# Antibody Fv substitutions against an (S)-ureidoglycine aminohydrolase cupin domain-containing protein

Target sequence: MEIKIEHQPSQEYLKDLGVFKWAIWEKEVSKFPWTYDTEETCYFLAGDVIVTPDGGQPVQMGKGDLVTFPAGMSCMWEIISDVKKHYYFF

Starting Fv: VH: EVQLVESGGGLVQPGGSLRLSCAASGFTVSDYMMHWVRQAPGKGLEWVASIIPLLSFISYADSVKGRFTISADTSKNTAYLQMNSLRAEDTAVYYCARGKGPSPSSLFHFAYWGQGTLVTVSS VL: DIQMTQSPSSLSASVGDRVTITCRASQSGSSLFAWYQQKPGKAPKLLIYSASKLQSGVPSRFSGSRSGTDFTLTISSLQPEDFATYYCQQVDGGSLPYTFGQGTKVEIK

Predicted complex (target, then binder):
Amino acid sequence: MEIKIEHQPSQEYLKDLGVFKWAIWEKEVSKFPWTYDTEETCYFLAGDVIVTPDGGQPVQMGKGDLVTFPAGMSCMWEIISDVKKHYYFF
Amino acid sequence: EVQLVESGGGLVQPGGSLRLSCAASGFTVSDYMMHWVRQAPGKGLEWVASIIPLLSFISYADSVKGRFTISADTSKNTAYLQMNSLRAEDTAVYYCARGKGPSPSSLFHFAYWGQGTLVTVSS
Amino acid sequence: DIQMTQSPSSLSASVGDRVTITCRASQSGSSLFAWYQQKPGKAPKLLIYSASKLQSGVPSRFSGSRSGTDFTLTISSLQPEDFATYYCQQVDGGSLPYTFGQGTKVEIK
Repeated sequence: MEIKIEHQPSQEYLKDLGVFKWAIWEKEVSKFPWTYDTEETCYFLAGDVIVTPDGGQPVQMGKGDLVTFPAGMSCMWEIISDVKKHYYFF
Repeated sequence: EVQLVESGGGLVQPGGSLRLSCAASGFTVSDYMMHWVRQAPGKGLEWVASIIPLLSFISYADSVKGRFTISADTSKNTAYLQMNSLRAEDTAVYYCARGKGPSPSSLFHFAYWGQGTLVTVSS
Repeated sequence: DIQMTQSPSSLSASVGDRVTITCRASQSGSSLFAWYQQKPGKAPKLLIYSASKLQSGVPSRFSGSRSGTDFTLTISSLQPEDFATYYCQQVDGGSLPYTFGQGTKVEIK
């Protein structure tokens, strides 16, 4: 179970995936536990975030990153600057 | 122990207003996605509105947008549906529901339901 | 908007029968899909969430599955308490609207 990050993918690739049609989520600076029942892919429009899987290493992500969180992962989210992202649950 | 109790239904004339309440117990309303779902007599289920108070997330079905307002009062652990400019087609049993859990994907599965409250809009 | 086509709209069956109800979604990307049971005068009850996961307290004769855009609820051996109306619901990855199917009424033969 690994977090997958694609740094700064092309706008054409994002459009082909349909990312900009996905719903948007916003969240201010905060820290909270989170569990994924299903896979999520998201694209960060803004923010700076550290996600630490339970028993794993912290993973930094933010603006311009396309990130996939695996199903079954429990983690700690730490939002360093306010987040705005497109998201889709598979 | 999770309980949802709707109230505030009744008979109202077209163009009138009603406020529905959903009193929650066994959990903190602010942490969950709360939903209103209605069912017209003899018809299927229709999603109406949702709120996640902690995230300031609010959404409406197109059929009620601009007329209905969902809100929550976390100090009273209660969600509300303010219904204005009511029409005959708004006649239904209105259910309050809660998402399965606080996890992102579990917010969208309506695991807990109240008993419903009847709203009748009659000219 | 997601369009849901639930079939059949009604069916008649005997106790012990295998019953299958299908919903077709207009899009195929998300597993955020649920099945609900509703008896007359009662609130709906969640049976299956995330397309195939059984809700706590629901008998194991209920199961859900997915093939592309087709979602299926199966009752492996129908019981007297299973005569009810069943609704599917999809949330396309988290996007509005949160659409219910039109329902399937399961009646005693």

The site spanned target strand residues W25–K27, F32, W34–Y36 and Y87–F89, neighbouring loop residues including A23, D37, T38 and F90, and helical K21. In the starting design, CDR-H3 lay against W34, T35, D37, T38 and F89, while CDR-L1 and CDR-L3 hydrogen-bonded along Y87–F90.

All structures and binding effects here were predicted, not measured. Binder residues carry H: (heavy) or L: (light), target residues have no prefix, and numbering is sequential along each chain. Each step was compared with the parent sequence, the best design up to then.

## Step 1: H:L54F/L:S31M

The H:L54F/L:S31M variant was predicted to lose affinity and was dropped. In the parent sequence, H:L54 in CDR-H2 grazed K27, and L:S31 in CDR-L1 bonded to the F90 backbone through both main chain and side chain. Methionine lacks that hydroxyl, but the variant had no reliable pose, and the two effects could not be separated.

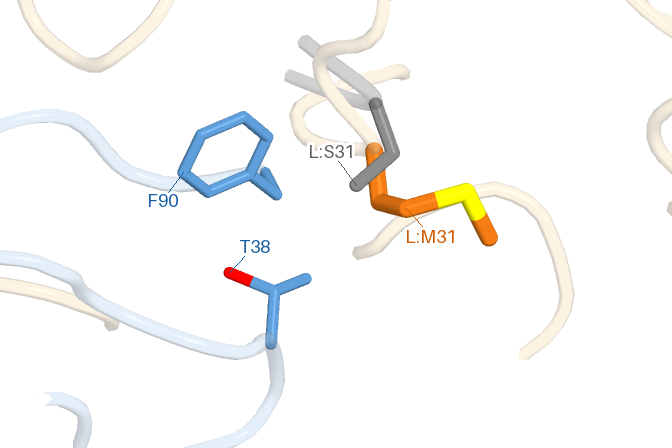
L:S31M beside T38 and F90, with the old side chain gray, the new one orange and target residues blue. Dashes in these pictures mark polar contacts in a single prediction; the description keeps to bonds found in a majority of the models.

## Step 2: H:L55V/L:G94D

H:L55V/L:G94D probably left the binder holding the target far less tightly, and was discarded. H:L55 had brushed W25 and K27, and L:G94 in CDR-L3 had made a backbone hydrogen bond to Y87. Aspartate may have restricted the flexible glycine loop, though no dependable structure emerged to test this.

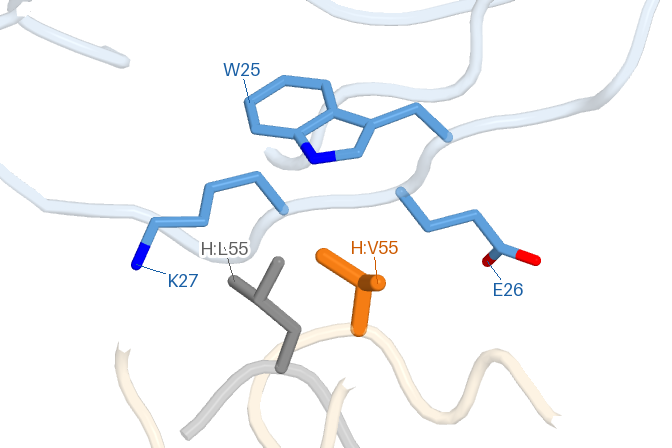
H:L55V near W25, E26 and K27.

## Step 3: H:F57M/H:P104T

Given H:F57M/H:P104T, the binder was predicted to bind better, and this became the parent sequence. In CDR-H2, H:M57 packed on W25, where phenylalanine had made no lasting contact. In CDR-H3, H:T104 kept proline's packing on W34 and F89, added Y36, paired backbones with T35, and hydrogen-bonded to D37 and the T38 backbone.

Threonine offers an amide hydrogen and a hydroxyl that proline lacks, which plausibly suited this exposed backbone, although either substitution could have contributed. Elsewhere, H:S56 gained a bond to K27 and L:G94 lost its bond to Y87.

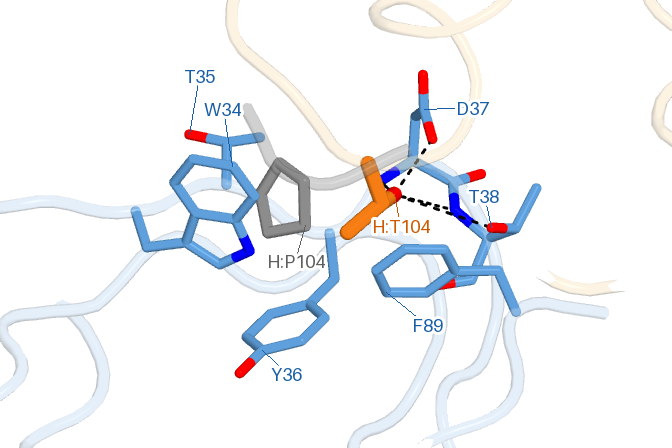
H:P104T beside W34–T38 and F89.

## Step 4: L:G93Q

L:G93Q sharply reduced predicted binding and was not kept. L:G93 in CDR-L3 had formed a backbone-to-backbone hydrogen bond with F89. The variant could not be placed reliably, suggesting that this close approach needed glycine's small size or flexibility.

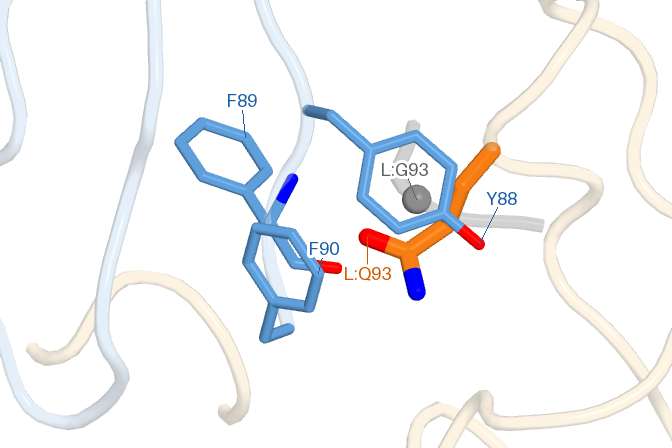
L:G93Q near Y88–F90, with the variant laid onto the parent pose.

## Step 5: L:G94I

Once L:G94I was made, the modelled interaction was undermined, so the parent sequence stood. Glycine had skimmed A23 and Y87, whereas isoleucine skimmed W25 in a shifted pose. H:F108 gained packing on W34, but H:L55 lost it, and H:S103 left T35. The branched side chain apparently displaced the binder while adding little contact itself.

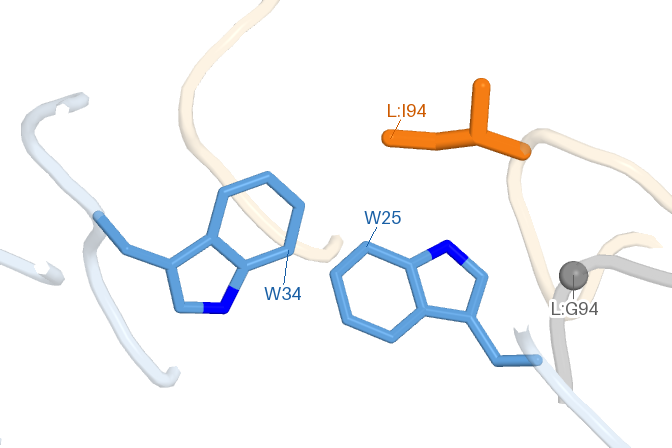
L:G94I near W25 and W34, with the old binder laid onto the new pose.

## Step 6: H:T104Y/L:S31Q

As a variant of the parent sequence, H:T104Y/L:S31Q was a weaker predicted binder and was set aside. Tyrosine merely packed on T35, giving up threonine's hydrogen bonds, and H:S103 lost its bond to D37. L:Q31 kept the backbone pairing with F90 but not serine's side-chain bond. Both replacements may have been too large for these short-range bonds.

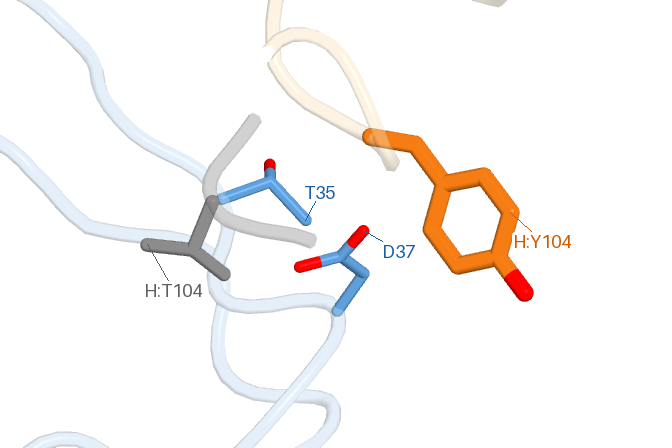
H:T104Y near T35 and D37, with the old binder laid onto the new pose.

## Step 7: L:S30V

The L:S30V variant was expected to lose affinity and was rejected. L:S30 in CDR-L1 had packed on Y88 and hydrogen-bonded to it and to the F89 backbone, while valine only grazed F90. H:S56 and H:S103 also lost contacts. Removing the hydroxyl likely loosened the hold on this strand.

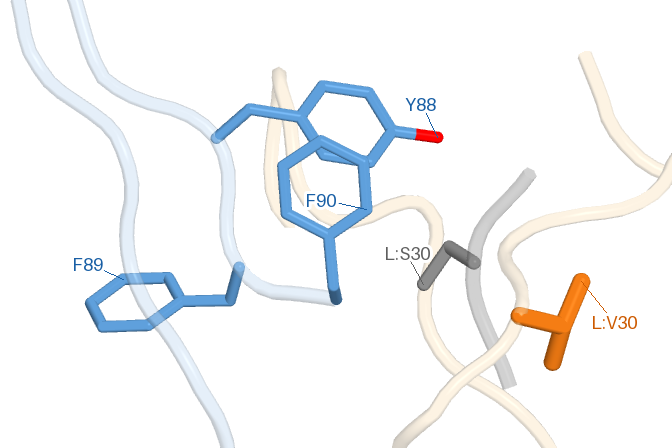
L:S30V beside Y88, F89 and F90.

## Step 8: L:G93R/L:S95H

L:G93R/L:S95H probably left binding far weaker, and the parent sequence stayed. These CDR-L3 substitutions replaced the glycine paired with F89 and a serine lightly touching K21–A23. No reliable pose resulted. Given step 4, losing the glycine may have been enough, leaving histidine's effect unknown.

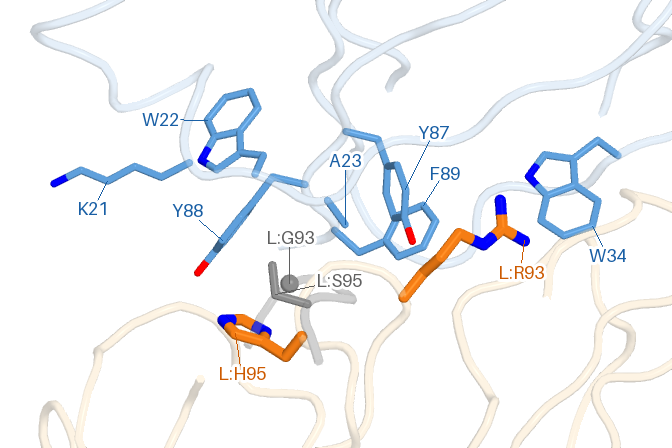
L:G93R/L:S95H near K21–A23, W34 and Y87–F89, with the variant laid onto the parent pose.

## Step 9: L:G93M/L:S95P

With L:G93M/L:S95P, the binder was likely to bind much worse, and the pair was dropped. The pose was again uncertain. Proline may have stiffened the loop facing K21–A23, but neutral methionine now joined polar and charged replacements of L:G93 in faring badly, which pointed to space or backbone shape beside F89.

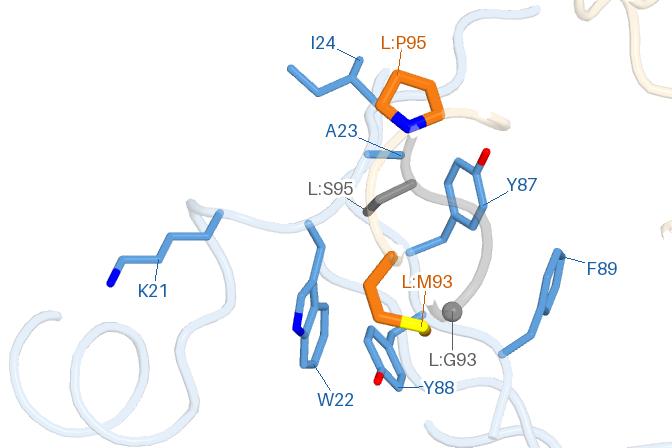
L:G93M/L:S95P near K21–I24 and Y87–F89, with the variant laid onto the parent pose.

## Step 10: H:S103D/L:S31Y

H:S103D/L:S31Y greatly reduced computed binding and was discarded. H:S103 in CDR-H3 had packed on T35 and hydrogen-bonded to D37, which aspartate could repel. Tyrosine also replaced the small serine bonded to F90. Without a trustworthy pose, both explanations remained tentative.

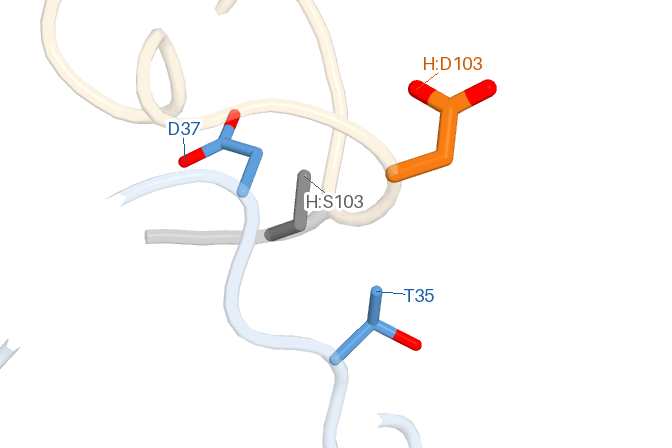
H:S103D near T35 and D37, with the variant laid onto the parent pose.

## Step 11: L:G29I/L:S95N

Once L:G29I/L:S95N was made, the predicted interaction was greatly strengthened, and both substitutions entered the parent sequence. L:N95 hydrogen-bonded to the A23 backbone, which serine had only brushed in the parent, perhaps because the amide reached farther. L:I29 in CDR-L1 just touched Y88, much as glycine had.

H:L54 gained packing on W34, and H:T104 added bonds to T35 and D37 while losing its W34 packing and T38 bond. L:S31 lost its backbone pairing with F90. These contacts did not fully explain the size of the gain, and neither substitution was tested alone.

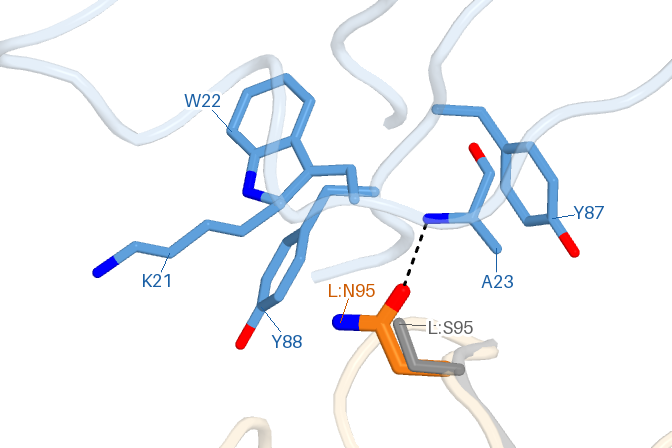
L:S95N near K21–A23, Y87 and Y88.

## Step 12: H:H109Y

The H:H109Y variant was a weaker predicted binder than the parent sequence and was not retained. Neither side chain at this CDR-H3 position contacted the target consistently. CDR-L3 gained contacts, while H:T104 lost its backbone bond to D37. The cause was unclear, though an indirect effect on loop shape was possible.

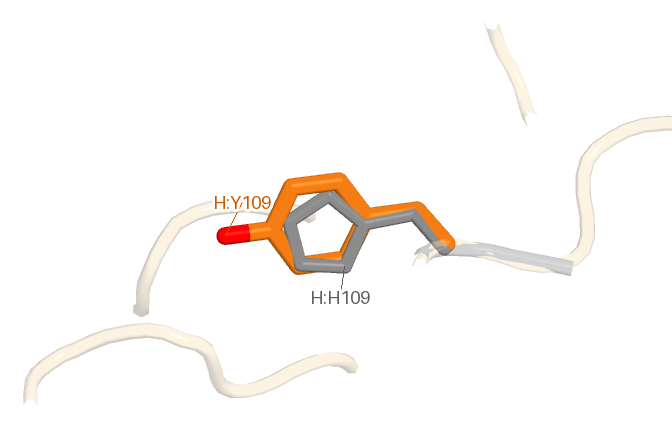
H:H109Y, with no target residue close enough to draw.

## Step 13: H:T104K

H:T104K was predicted to cost a great deal of affinity and was rejected. Lysine packed on W34 and F89 and formed a salt bridge with E40, but it approached the like-charged K85 and lost threonine's hydrogen bonds to W34, T35 and D37. The salt bridge apparently could not compensate.

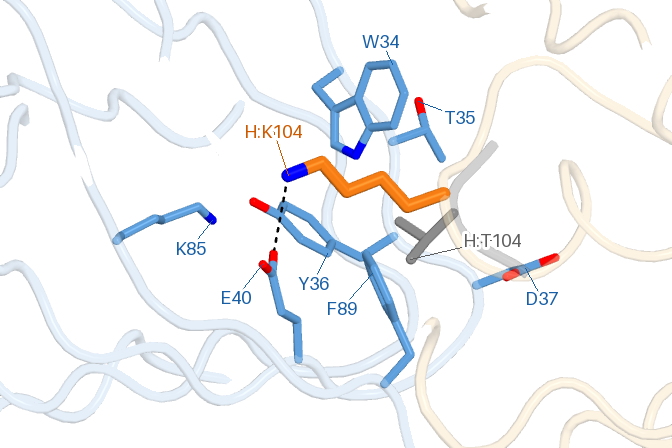
H:T104K among W34–D37, E40, K85 and F89.

## Step 14: H:T104S

H:T104S probably left the binder gripping less tightly, so threonine stayed. Serine packed on Y36 and D37 and bonded to the D37 backbone, but lost the contacts with W34, T35 and F89. A hydroxyl alone seemed insufficient, and threonine's methyl group may have both supplied packing and oriented the hydroxyl.

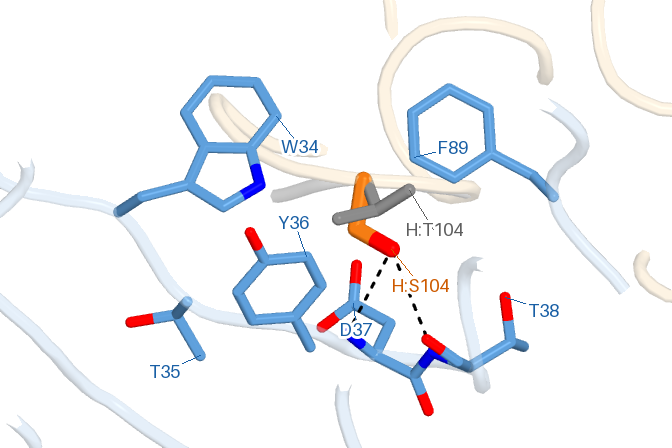
H:T104S beside W34–T38 and F89.

## Step 15: H:T104P/L:V91T

Given H:T104P/L:V91T, the binder was expected to bind far worse, and the pair was dropped. The restored proline packed on W34 and F89 but made none of threonine's hydrogen bonds. Position L:91 in CDR-L3 had no stable target contact with either residue. Proline was the likelier cause, though an indirect effect of L:V91T could not be excluded.

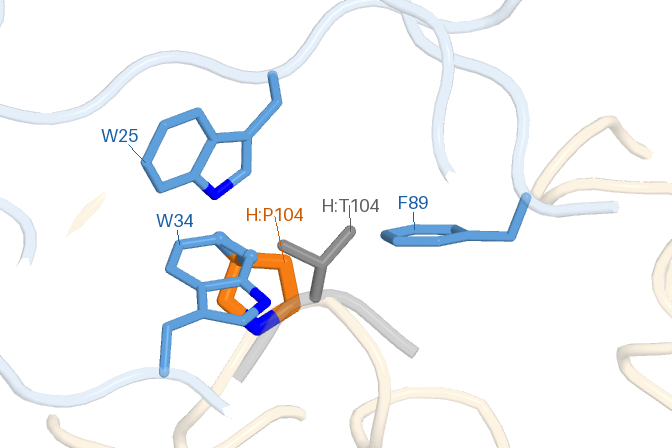
H:T104P near W25, W34 and F89, with the old binder laid onto the new pose.

## Step 16: H:S106G

H:S106G boosted predicted binding and was kept. In CDR-H3, serine had made a backbone hydrogen bond to D37, whereas glycine only skimmed it. L:S31 regained its backbone pairing with F90, while H:L54, H:S103 and H:S105 each lost some packing. The contacts did not clearly explain the gain, but glycine may have relieved strain in the loop.

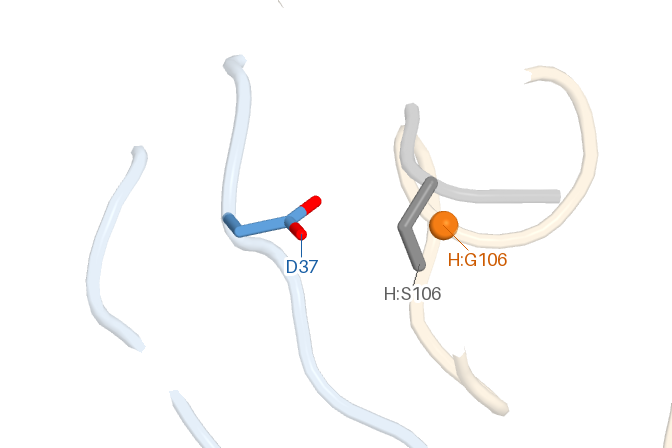
H:S106G beside D37.

## Final design

The best design carried H:F57M/H:P104T/H:S106G/L:G29I/L:S95N. It was predicted to bind far better than the start, with a confidently modelled interface.

Final Fv: VH: EVQLVESGGGLVQPGGSLRLSCAASGFTVSDYMMHWVRQAPGKGLEWVASIIPLLSMISYADSVKGRFTISADTSKNTAYLQMNSLRAEDTAVYYCARGKGPSTSGLFHFAYWGQGTLVTVSS VL: DIQMTQSPSSLSASVGDRVTITCRASQSISSLFAWYQQKPGKAPKLLIYSASKLQSGVPSRFSGSRSGTDFTLTISSLQPEDFATYYCQQVDGGNLPYTFGQGTKVEIK

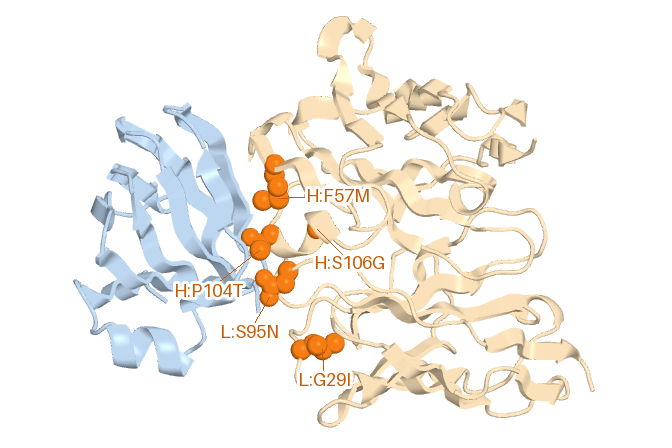
The final complex, with the target pale blue, the binder pale orange and side chains that differ from the start as orange spheres.

## What the target wants from a binder

The predictions favored small polar residues along W34–T38. Threonine at H:104 combined hydrogen bonding with packing, flanked by H:S103 and H:S105 bonding to D37, and with glycine at H:106. Along Y88–F90, they favored L:G93 for backbone pairing and serines at L:30 and L:31, supported by L:D92 bonding to Y88.

Hydrophobic side chains covered the target's aromatics: H:L54, H:L55, H:M57 and H:L107 on W25, F32 and W34, and H:F108 and L:L32 on F89. At the edges, H:S56 bonded to K27 and E28, and L:N95, introduced together with L:I29, bonded to the A23 backbone.

The predictions disfavored replacing L:G93, L:G94, H:T104 or H:H109 with any residue tried, and removing the L:S30 hydroxyl. On evidence from paired substitutions only, they also argued against larger residues at L:31 and a negative charge beside D37.